# Tuning a helical minibinder against a STAS/SEC14 domain protein

The target is a STAS/SEC14 domain-containing protein from Stappiaceae, and the sequence used here may be a single domain of it.

Target sequence: MYTILPRSNGPVLGVEISGKVDIEQETELIAKAEEMIEAFDKISILVVLGEHVGISFEAAASDIKWVLTHMKHLHKVGIVADGKLMAALVAIDATFAKMVGIQEKHFDRDEIETAWHWIES

The site spans two largely helical stretches of the target, Phe57 to Met71 and Lys84 to Val100. Beside them lie the strand residues Leu49 and Ala81 and the loops that follow each.

The binder has 67 residues and meets this surface with two helices and their connecting loop.

Starting binder: MSKKERIKKIIDEIAETHGKVVEAFLEGYEKEGQLSEEEEKELLEYLKEGIKKVLKLLEELKEVKNQ

Predicted complex (target, then binder):
Amino acid sequence: MYTILPRSNGPVLGVEISGKVDIEQETELIAKAEEMIEAFDKISILVVLGEHVGISFEAAASDIKWVLTHMKHLHKVGIVADGKLMAALVAIDATFAKMVGIQEKHFDRDEIETAWHWIES
Amino acid sequence: MSKKERIKKIIDEIAETHGKVVEAFLEGYEKEGQLSEEEEKELLEYLKEGIKKVLKLLEELKEVKNQ
Repeated sequence: MYTILPRSNGPVLGVEISGKVDIEQETELIAKAEEMIEAFDKISILVVLGEHVGISFEAAASDIKWVLTHMKHLHKVGIVADGKLMAALVAIDATFAKMVGIQEKHFDRDEIETAWHWIES
Repeated sequence: MSKKERIKKIIDEIAETHGKVVEAFLEGYEKEGQLSEEEEKELLEYLKEGIKKVLKLLEELKEVKNQ
């Protein structure tokens, strides 16, 4: 399950993941992002990992396929989560983001305000 | 196979590989602190190998688009 964060505004979409994201929820998020792309052309997304997070394979595969077909409309992606596994994965994935022209950055949960300032810039 | 069909095939393979990586990662993230050191090492290697494959496929995609 996901929640659209109230600080979302204009071309910036904040989402908190607090449970498993399935294909129906992924489709809803994609529709919101496409709506924003139509209005602003280029958007940024902040993803906050909450508790009991997960994603179905179908939702995950759909998500990255959508990114690859819309990457010219993506500016920044921020990921807020604690833990060394997240930091290691983002460091490895940074090459992917750079190759598709997206700025990607990881923040710990106690850096949430810094994350918002970065994603809004 | 046509250029358009090759591009779609590569995108589908990226989506499949990266989708499995993200699924496995979030399962491991949820279990952080509950995994043994060996289980964490195995998970990290799985993630690294998946990302390496995705990066190689992305390079192939760029080459096909430029043909």

Each variant makes one or two replacements in the current lead, meaning the best design so far. Every structure, and every gain, loss or tie described here, is computed rather than measured.

## 1. I51N and K62L

Problem: In the binder's second helix, Ile51 rests on target Ile92, while Lys62 has no lasting partner. What happens with asparagine and leucine in their places?

Solution: Predicted affinity rises, and this variant becomes the current lead. Asn51 still meets Ile92, and Leu62 reaches target Met99. The first helix also picks up contacts with target Val53, Ile64 and Leu68. Pairing leucine with an oily methionine plausibly helps, but neither replacement can be credited alone.

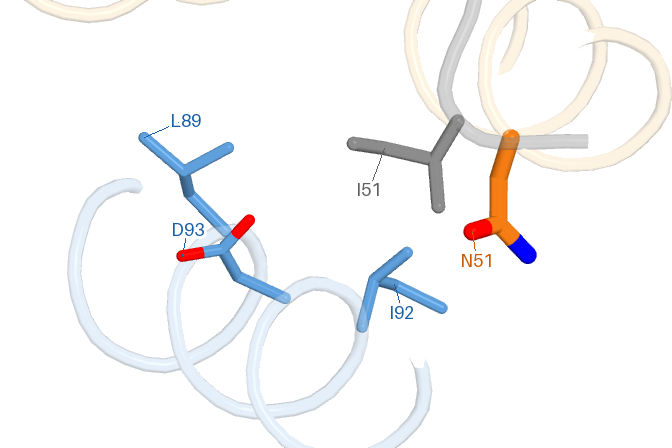
I51N beside target Leu89, Ile92 and Asp93, with the old side chain gray, the new one orange and the target's residues blue. Only one of the repeated predictions is pictured each time, with dashes for its possible hydrogen bonds; the text follows the consensus of the predictions, so the two can differ.

## 2. V54I

Problem: Val54, in the binder's second helix, lies against target Phe96. How does isoleucine, one carbon larger, compare?

Solution: Predicted affinity falls, so valine stays. Ile54 keeps the Phe96 contact, while elsewhere binder His18 loses a hydrogen bond to target Asp93 and binder Tyr29 gains one to the backbone of target Asp82. These mixed shifts offer no clear cause.

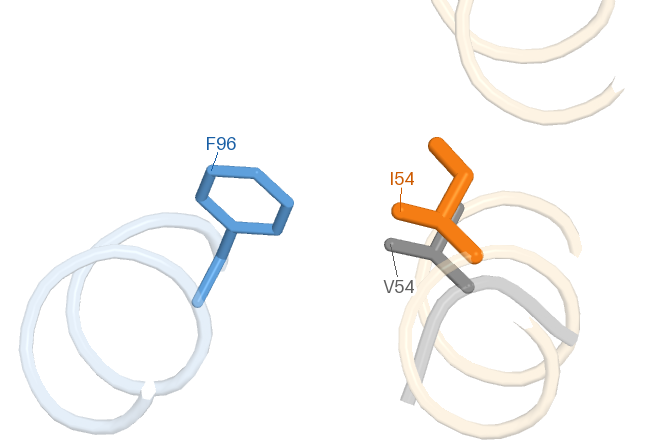
V54I next to target Phe96.

## 3. V21M and L58I

Problem: Binder Val21, in the first helix, grazes target Leu89. Leu58, in the second, sits among target Phe96, Met99 and Val100. What do methionine at 21 and isoleucine at 58 do?

Solution: The pair is dropped because predicted affinity falls. Met21 finds no steady partner, and Ile58 keeps leucine's neighbours. The salt bridge from binder Glu40 to target Lys84 disappears. The helices may sit differently, though either replacement could be responsible.

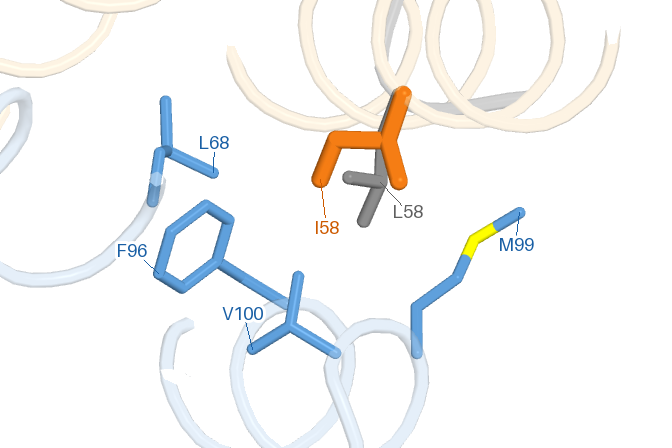
L58I with target Leu68, Phe96, Met99 and Val100.

## 4. E59L

Problem: Glu59, in the binder's second helix, only brushes target Met99. What follows from swapping its charge for a hydrophobic leucine?

Solution: Predicted affinity falls steeply, and Glu59 remains. Leu59 does settle against Met99, but binder Leu62 loses that same partner and binder Leu47 leaves target Leu89. The new contact may come at the expense of more useful packing.

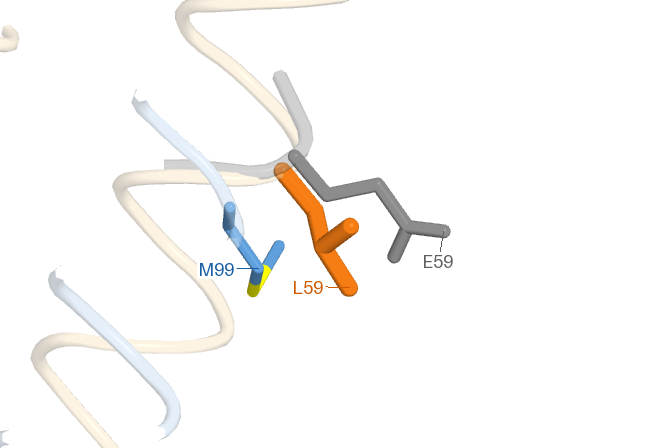
E59L beside target Met99.

## 5. A15Q and G28W

Problem: In the binder's first helix, Ala15 nestles against target Ala61, Ile64 and Lys65, and Gly28 is just within reach of target Leu85. How do glutamine and tryptophan fare there?

Solution: There is a large fall in predicted affinity, and neither is kept. The binder can no longer be placed reliably, so its new contacts are unknown. Crowding is a reasonable guess, since both replacements put much larger residues in place of tiny ones.

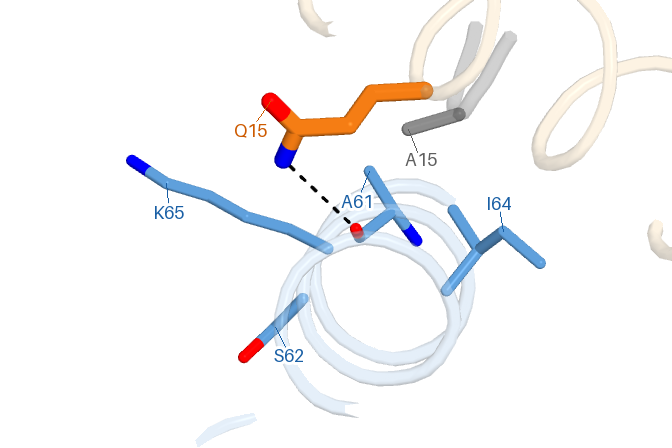
A15Q with target Ala61, Ser62, Ile64 and Lys65.

## 6. A15M and E32T

Problem: Binder Ala15, facing the same target helix, now becomes methionine. The binder's loop residue Glu32, which touches target Gly83 and Leu85 and hydrogen-bonds to the Lys84 backbone, becomes threonine. What is the effect?

Solution: Predicted affinity again falls sharply, leaving the lead unchanged, and the modelled arrangement is too uncertain to read. This variant and the previous one both enlarge Ala15, which suggests that space there is tight, although neither tests that position alone.

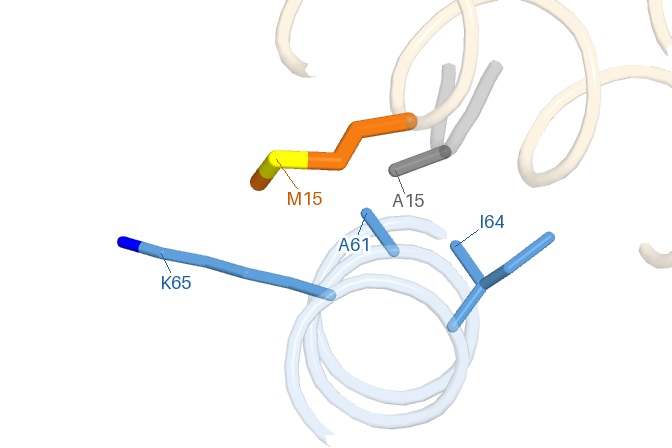
A15M with target Ala61, Ile64 and Lys65.

## 7. V54E

Problem: Binder Val54 makes a hydrophobic contact with target Phe96. What if it becomes a negatively charged glutamate?

Solution: Predicted affinity rises, and V54E joins the lead. Glu54 still lies against Phe96, which binder Ile14 now reaches too, and binder Glu23 meets target Ser56. Glutamate's methylene groups may cover the ring while its charge stays in water. The hydrogen-bond changes at binder His18 and Tyr29 seen with V54I recur, so they cannot explain the opposite outcomes.

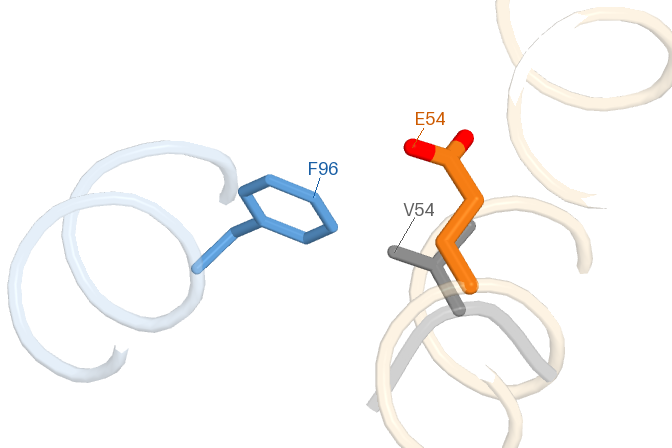
V54E next to target Phe96.

## 8. E30S

Problem: Near the end of the binder's first helix, Glu30 leans on target His52, hydrogen-bonding to its side chain and to the backbone of His52 and Val53. How does serine compare?

Solution: Serine is carried forward, as predicted affinity rises. Ser30 retains only the Val53 backbone bond. Nearby, binder Glu32 gains a bond to the backbone of target Leu85, and farther off Glu59 and Leu62 press against target Met99. A shorter side chain may let the binder seat more comfortably.

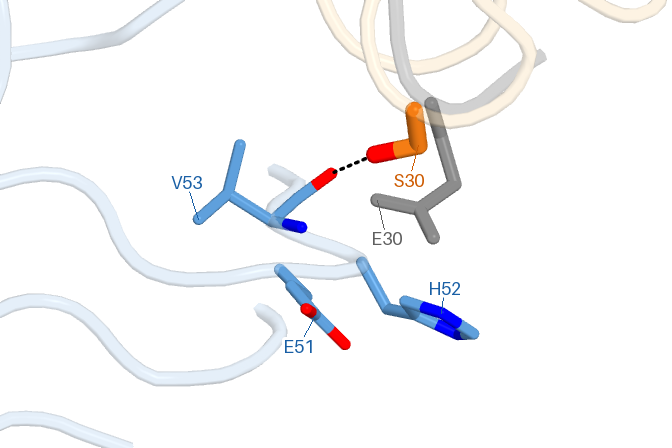
E30S beside target Glu51, His52 and Val53.

## 9. L62F and K65M

Problem: Late in the second helix, binder Leu62 touches target Met99, and the binder's own Lys65 skims target Leu68 and Met71. What comes of phenylalanine and methionine at these positions?

Solution: Predicted affinity holds about level, and the lead stands. Phe62 spans target Met71 and Met99, but Met65 makes no lasting contact and binder Glu59 slips off Met99. Gains and losses may cancel at this edge of the interface.

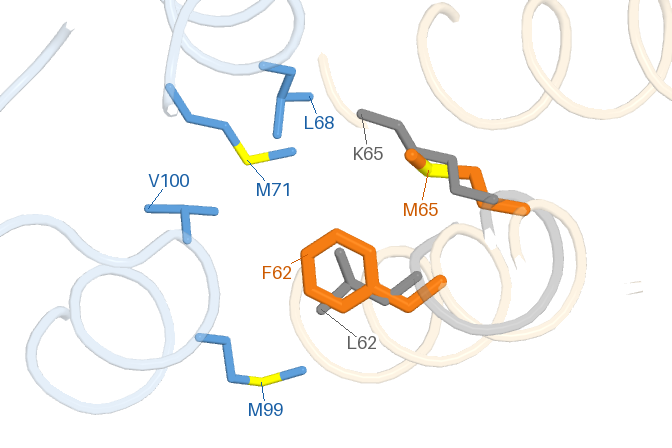
L62F and K65M with target Leu68, Met71, Met99 and Val100.

## 10. Y29R

Problem: Tyr29, in the binder's first helix, contacts target Val53 and Met86 and hydrogen-bonds to the Asp82 backbone. What does arginine do here?

Solution: Predicted affinity falls, so tyrosine is retained. Arg29 keeps Met86 and bonds to the backbone of target Gly50, but gives up Val53 and Asp82. Binder Ser30 also loses its bond to Val53. An aromatic ring with a polar tip probably suits this partly hydrophobic spot better than a flexible, charged chain.

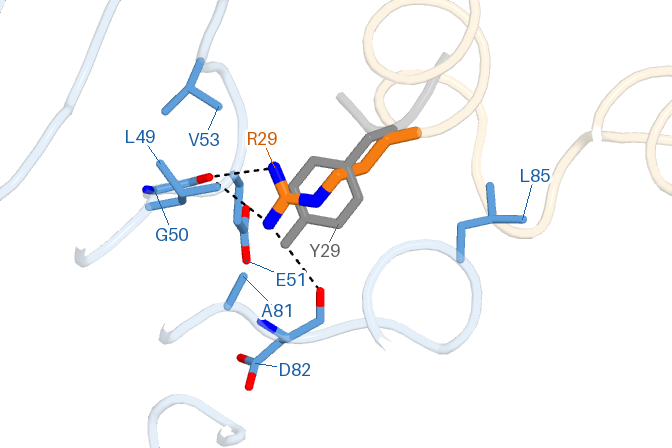
Y29R among target Leu49, Gly50, Glu51, Val53, Ala81, Asp82 and Leu85.

## 11. E54M

Problem: Binder Glu54 rests on target Phe96. How does methionine, similarly long but uncharged, behave in its place?

Solution: Predicted affinity falls a long way, and glutamate stays. Met54 still touches Phe96, but binder Glu59 and Leu62 both lose target Met99. Glutamate has now outperformed valine and methionine, and isoleucine trails valine. The position seems to favor a polar or charged tip despite its aromatic neighbour.

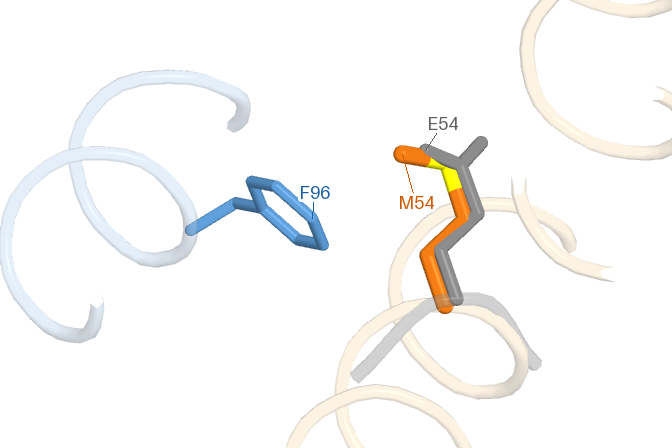
E54M next to target Phe96.

## 12. L26W

Problem: Leu26, in the binder's first helix, lies on the target loop at Gly54 and Ile55. What changes with tryptophan?

Solution: Predicted affinity falls, and the variant is set aside. Trp26 keeps both partners and adds target Leu49, Val53 and Met86. However, binder Glu16 loses target Phe57, and Glu23 loses its contact with target Ser56 and its bond to the Phe57 backbone. The bulky ring may lever the helix away from those residues.

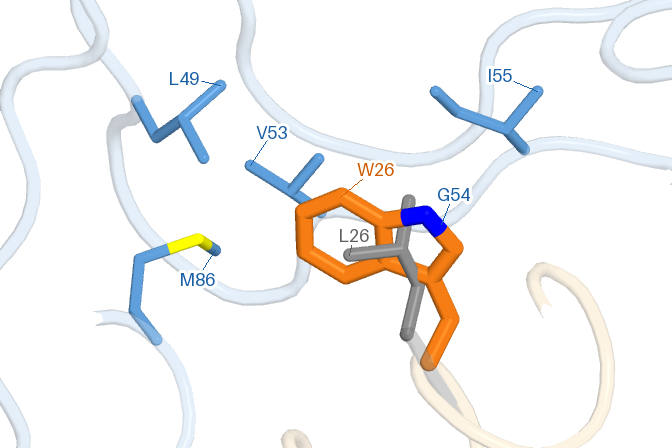
L26W with target Leu49, Val53, Gly54, Ile55 and Met86.

## 13. D12E and S30D

Problem: Along the binder's first helix, Asp12 forms a salt bridge with target Lys65, and Ser30 bonds to the backbone of target Val53. What results from glutamate at 12 and aspartate at 30?

Solution: Predicted affinity is essentially unchanged, and neither is adopted. Glu12 only grazes Lys65, while Asp30 switches to touching and hydrogen-bonding with target His52. Either these polar contacts matter little, or the two effects offset each other.

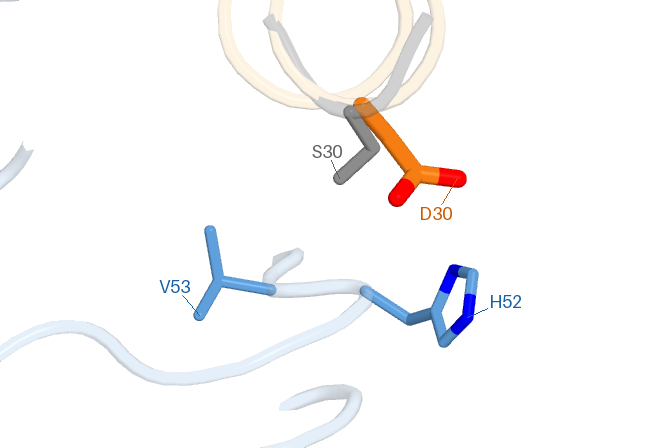
S30D beside target His52 and Val53.

## 14. V22M

Problem: Val22, in the binder's first helix, sits against target Ala60. How does a longer, unbranched methionine fare?

Solution: Predicted affinity rises, making this the current lead. Met22 now lies against target Leu89, on the site's other helical stretch, and the rest of the interface is undisturbed. Its flexible chain probably fills hydrophobic space that valine cannot reach.

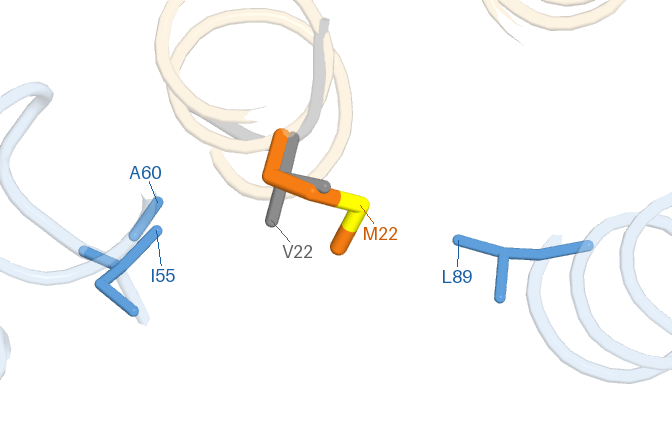
V22M with target Ile55, Ala60 and Leu89.

## 15. Y29R and S30E

Problem: Binder Tyr29 touches target Val53 and Met86 and bonds to the Asp82 backbone, while binder Ser30 bonds to the Val53 backbone. What happens when arginine at 29 is paired with the original glutamate at 30?

Solution: The lead stays put, because predicted affinity falls. Arg29 bonds to the backbone of target Gly50 and Asp82, and Glu30 returns to target His52, but tyrosine's hydrophobic packing is gone. Each new residue has already lost a one-to-one comparison, so both may contribute.

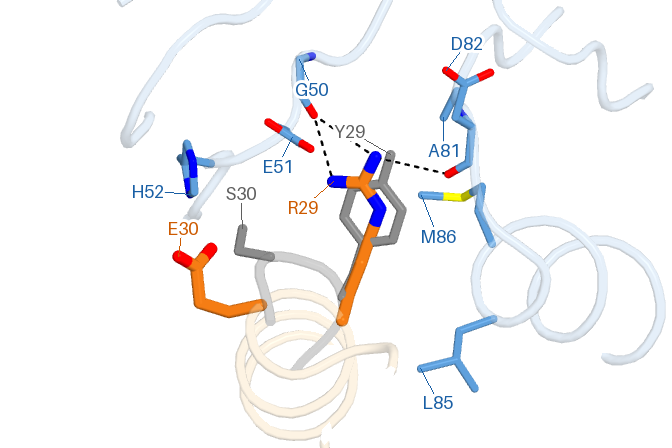
Y29R and S30E among target Gly50, Glu51, His52, Ala81, Asp82, Leu85 and Met86.

## 16. F25L

Problem: Phe25, in the binder's first helix, covers target Leu85 and Leu89. What is the effect of leucine?

Solution: Predicted affinity falls, and phenylalanine keeps its place. Leu25 touches target Met86 and Leu89 but no longer Leu85. Binder Met22 also shifts from Leu89 to target Ala60, and binder Tyr29 trades its backbone bond with Asp82 for one with Gly50. The ring may help position its neighbours.

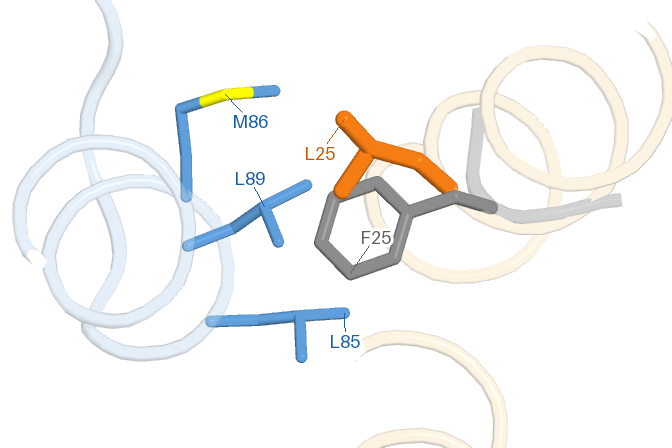
F25L with target Leu85, Met86 and Leu89.

## 17. L55I

Problem: In the binder's second helix, Leu55 meets target Thr95 and Phe96. How does its isomer isoleucine compare?

Solution: Predicted affinity hardly moves, so leucine remains. The isoleucine keeps both partners and adds target Met99. This patch apparently accepts either shape, and the extra contact brings no evident benefit.

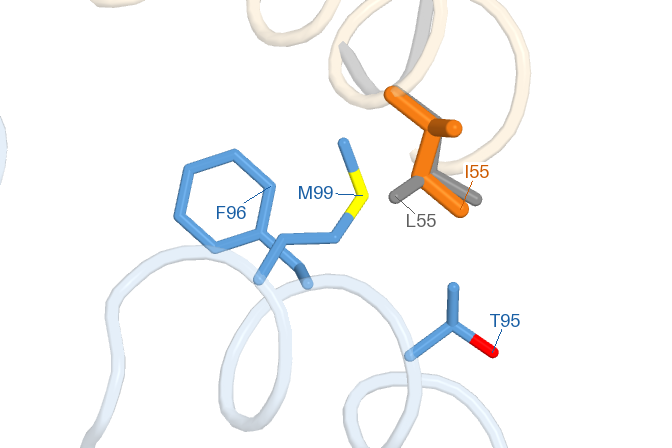
L55I beside target Thr95, Phe96 and Met99.

## 18. K31R

Problem: Lys31, at the end of the binder's first helix, has no consistent contact with the target. What does arginine do there?

Solution: Predicted affinity stays about the same, and the lead keeps lysine. Arg31 finds no steady partner either, as might be expected when the replacement preserves both charge and approximate length.

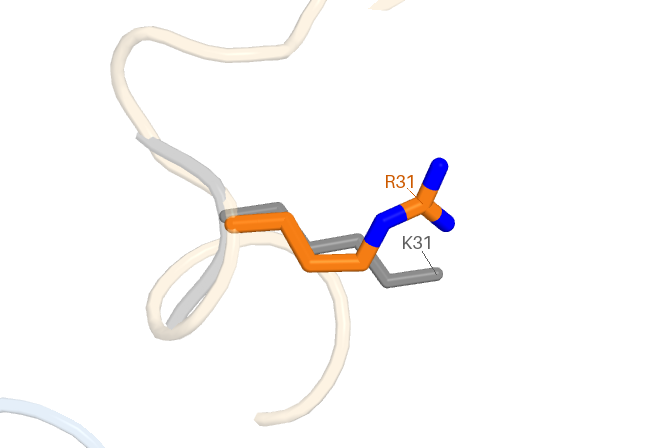
K31R, with no target residue near enough to be drawn.

## The final design

The best design is variant 14, which carries V22M, E30S, I51N, V54E and K62L. Its predicted affinity is far above that of the starting binder, and its interface is modelled with confidence.

Final binder: MSKKERIKKIIDEIAETHGKVMEAFLEGYSKEGQLSEEEEKELLEYLKEGNKKELKLLEELLEVKNQ

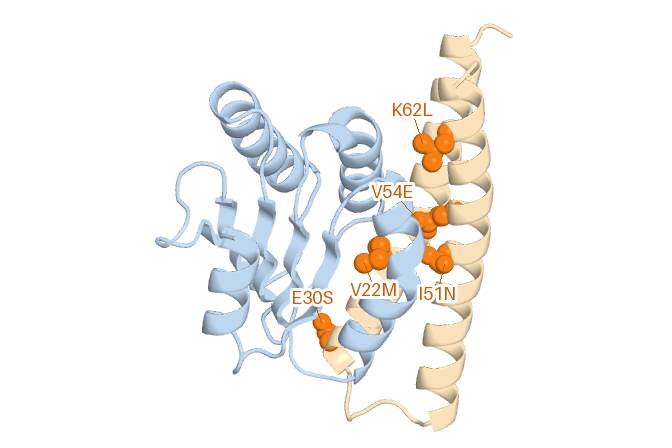
The whole final complex, with the target pale blue, the binder pale orange and the side chains that differ from the start as orange spheres.

## What this target wants from a binder

The predictions favor hydrophobic packing from both binder helices. On the first, Ile11 and Ile14 cover target Leu68, while a flexible Met22 and an aromatic Phe25 share target Leu89. Tyr29 combines packing with a backbone hydrogen bond. On the second, leucines at 44, 47, 55, 58 and 62 follow the target helix from Leu85 to Val100, though several of these are never varied.

Polar residues have their places too. The models prefer glutamate at binder position 54, beside target Phe96, and serine over glutamate at 30, beside the target loop. They also favor keeping Glu59 and, less certainly, a small residue at 15.

The replacements to avoid, by these predictions, are isoleucine or methionine at 54, leucine at 25 or 59, tryptophan at 26 and arginine at 29. Several of them make new local contacts while loosening others, so each replacement is best judged by what happens across the whole interface.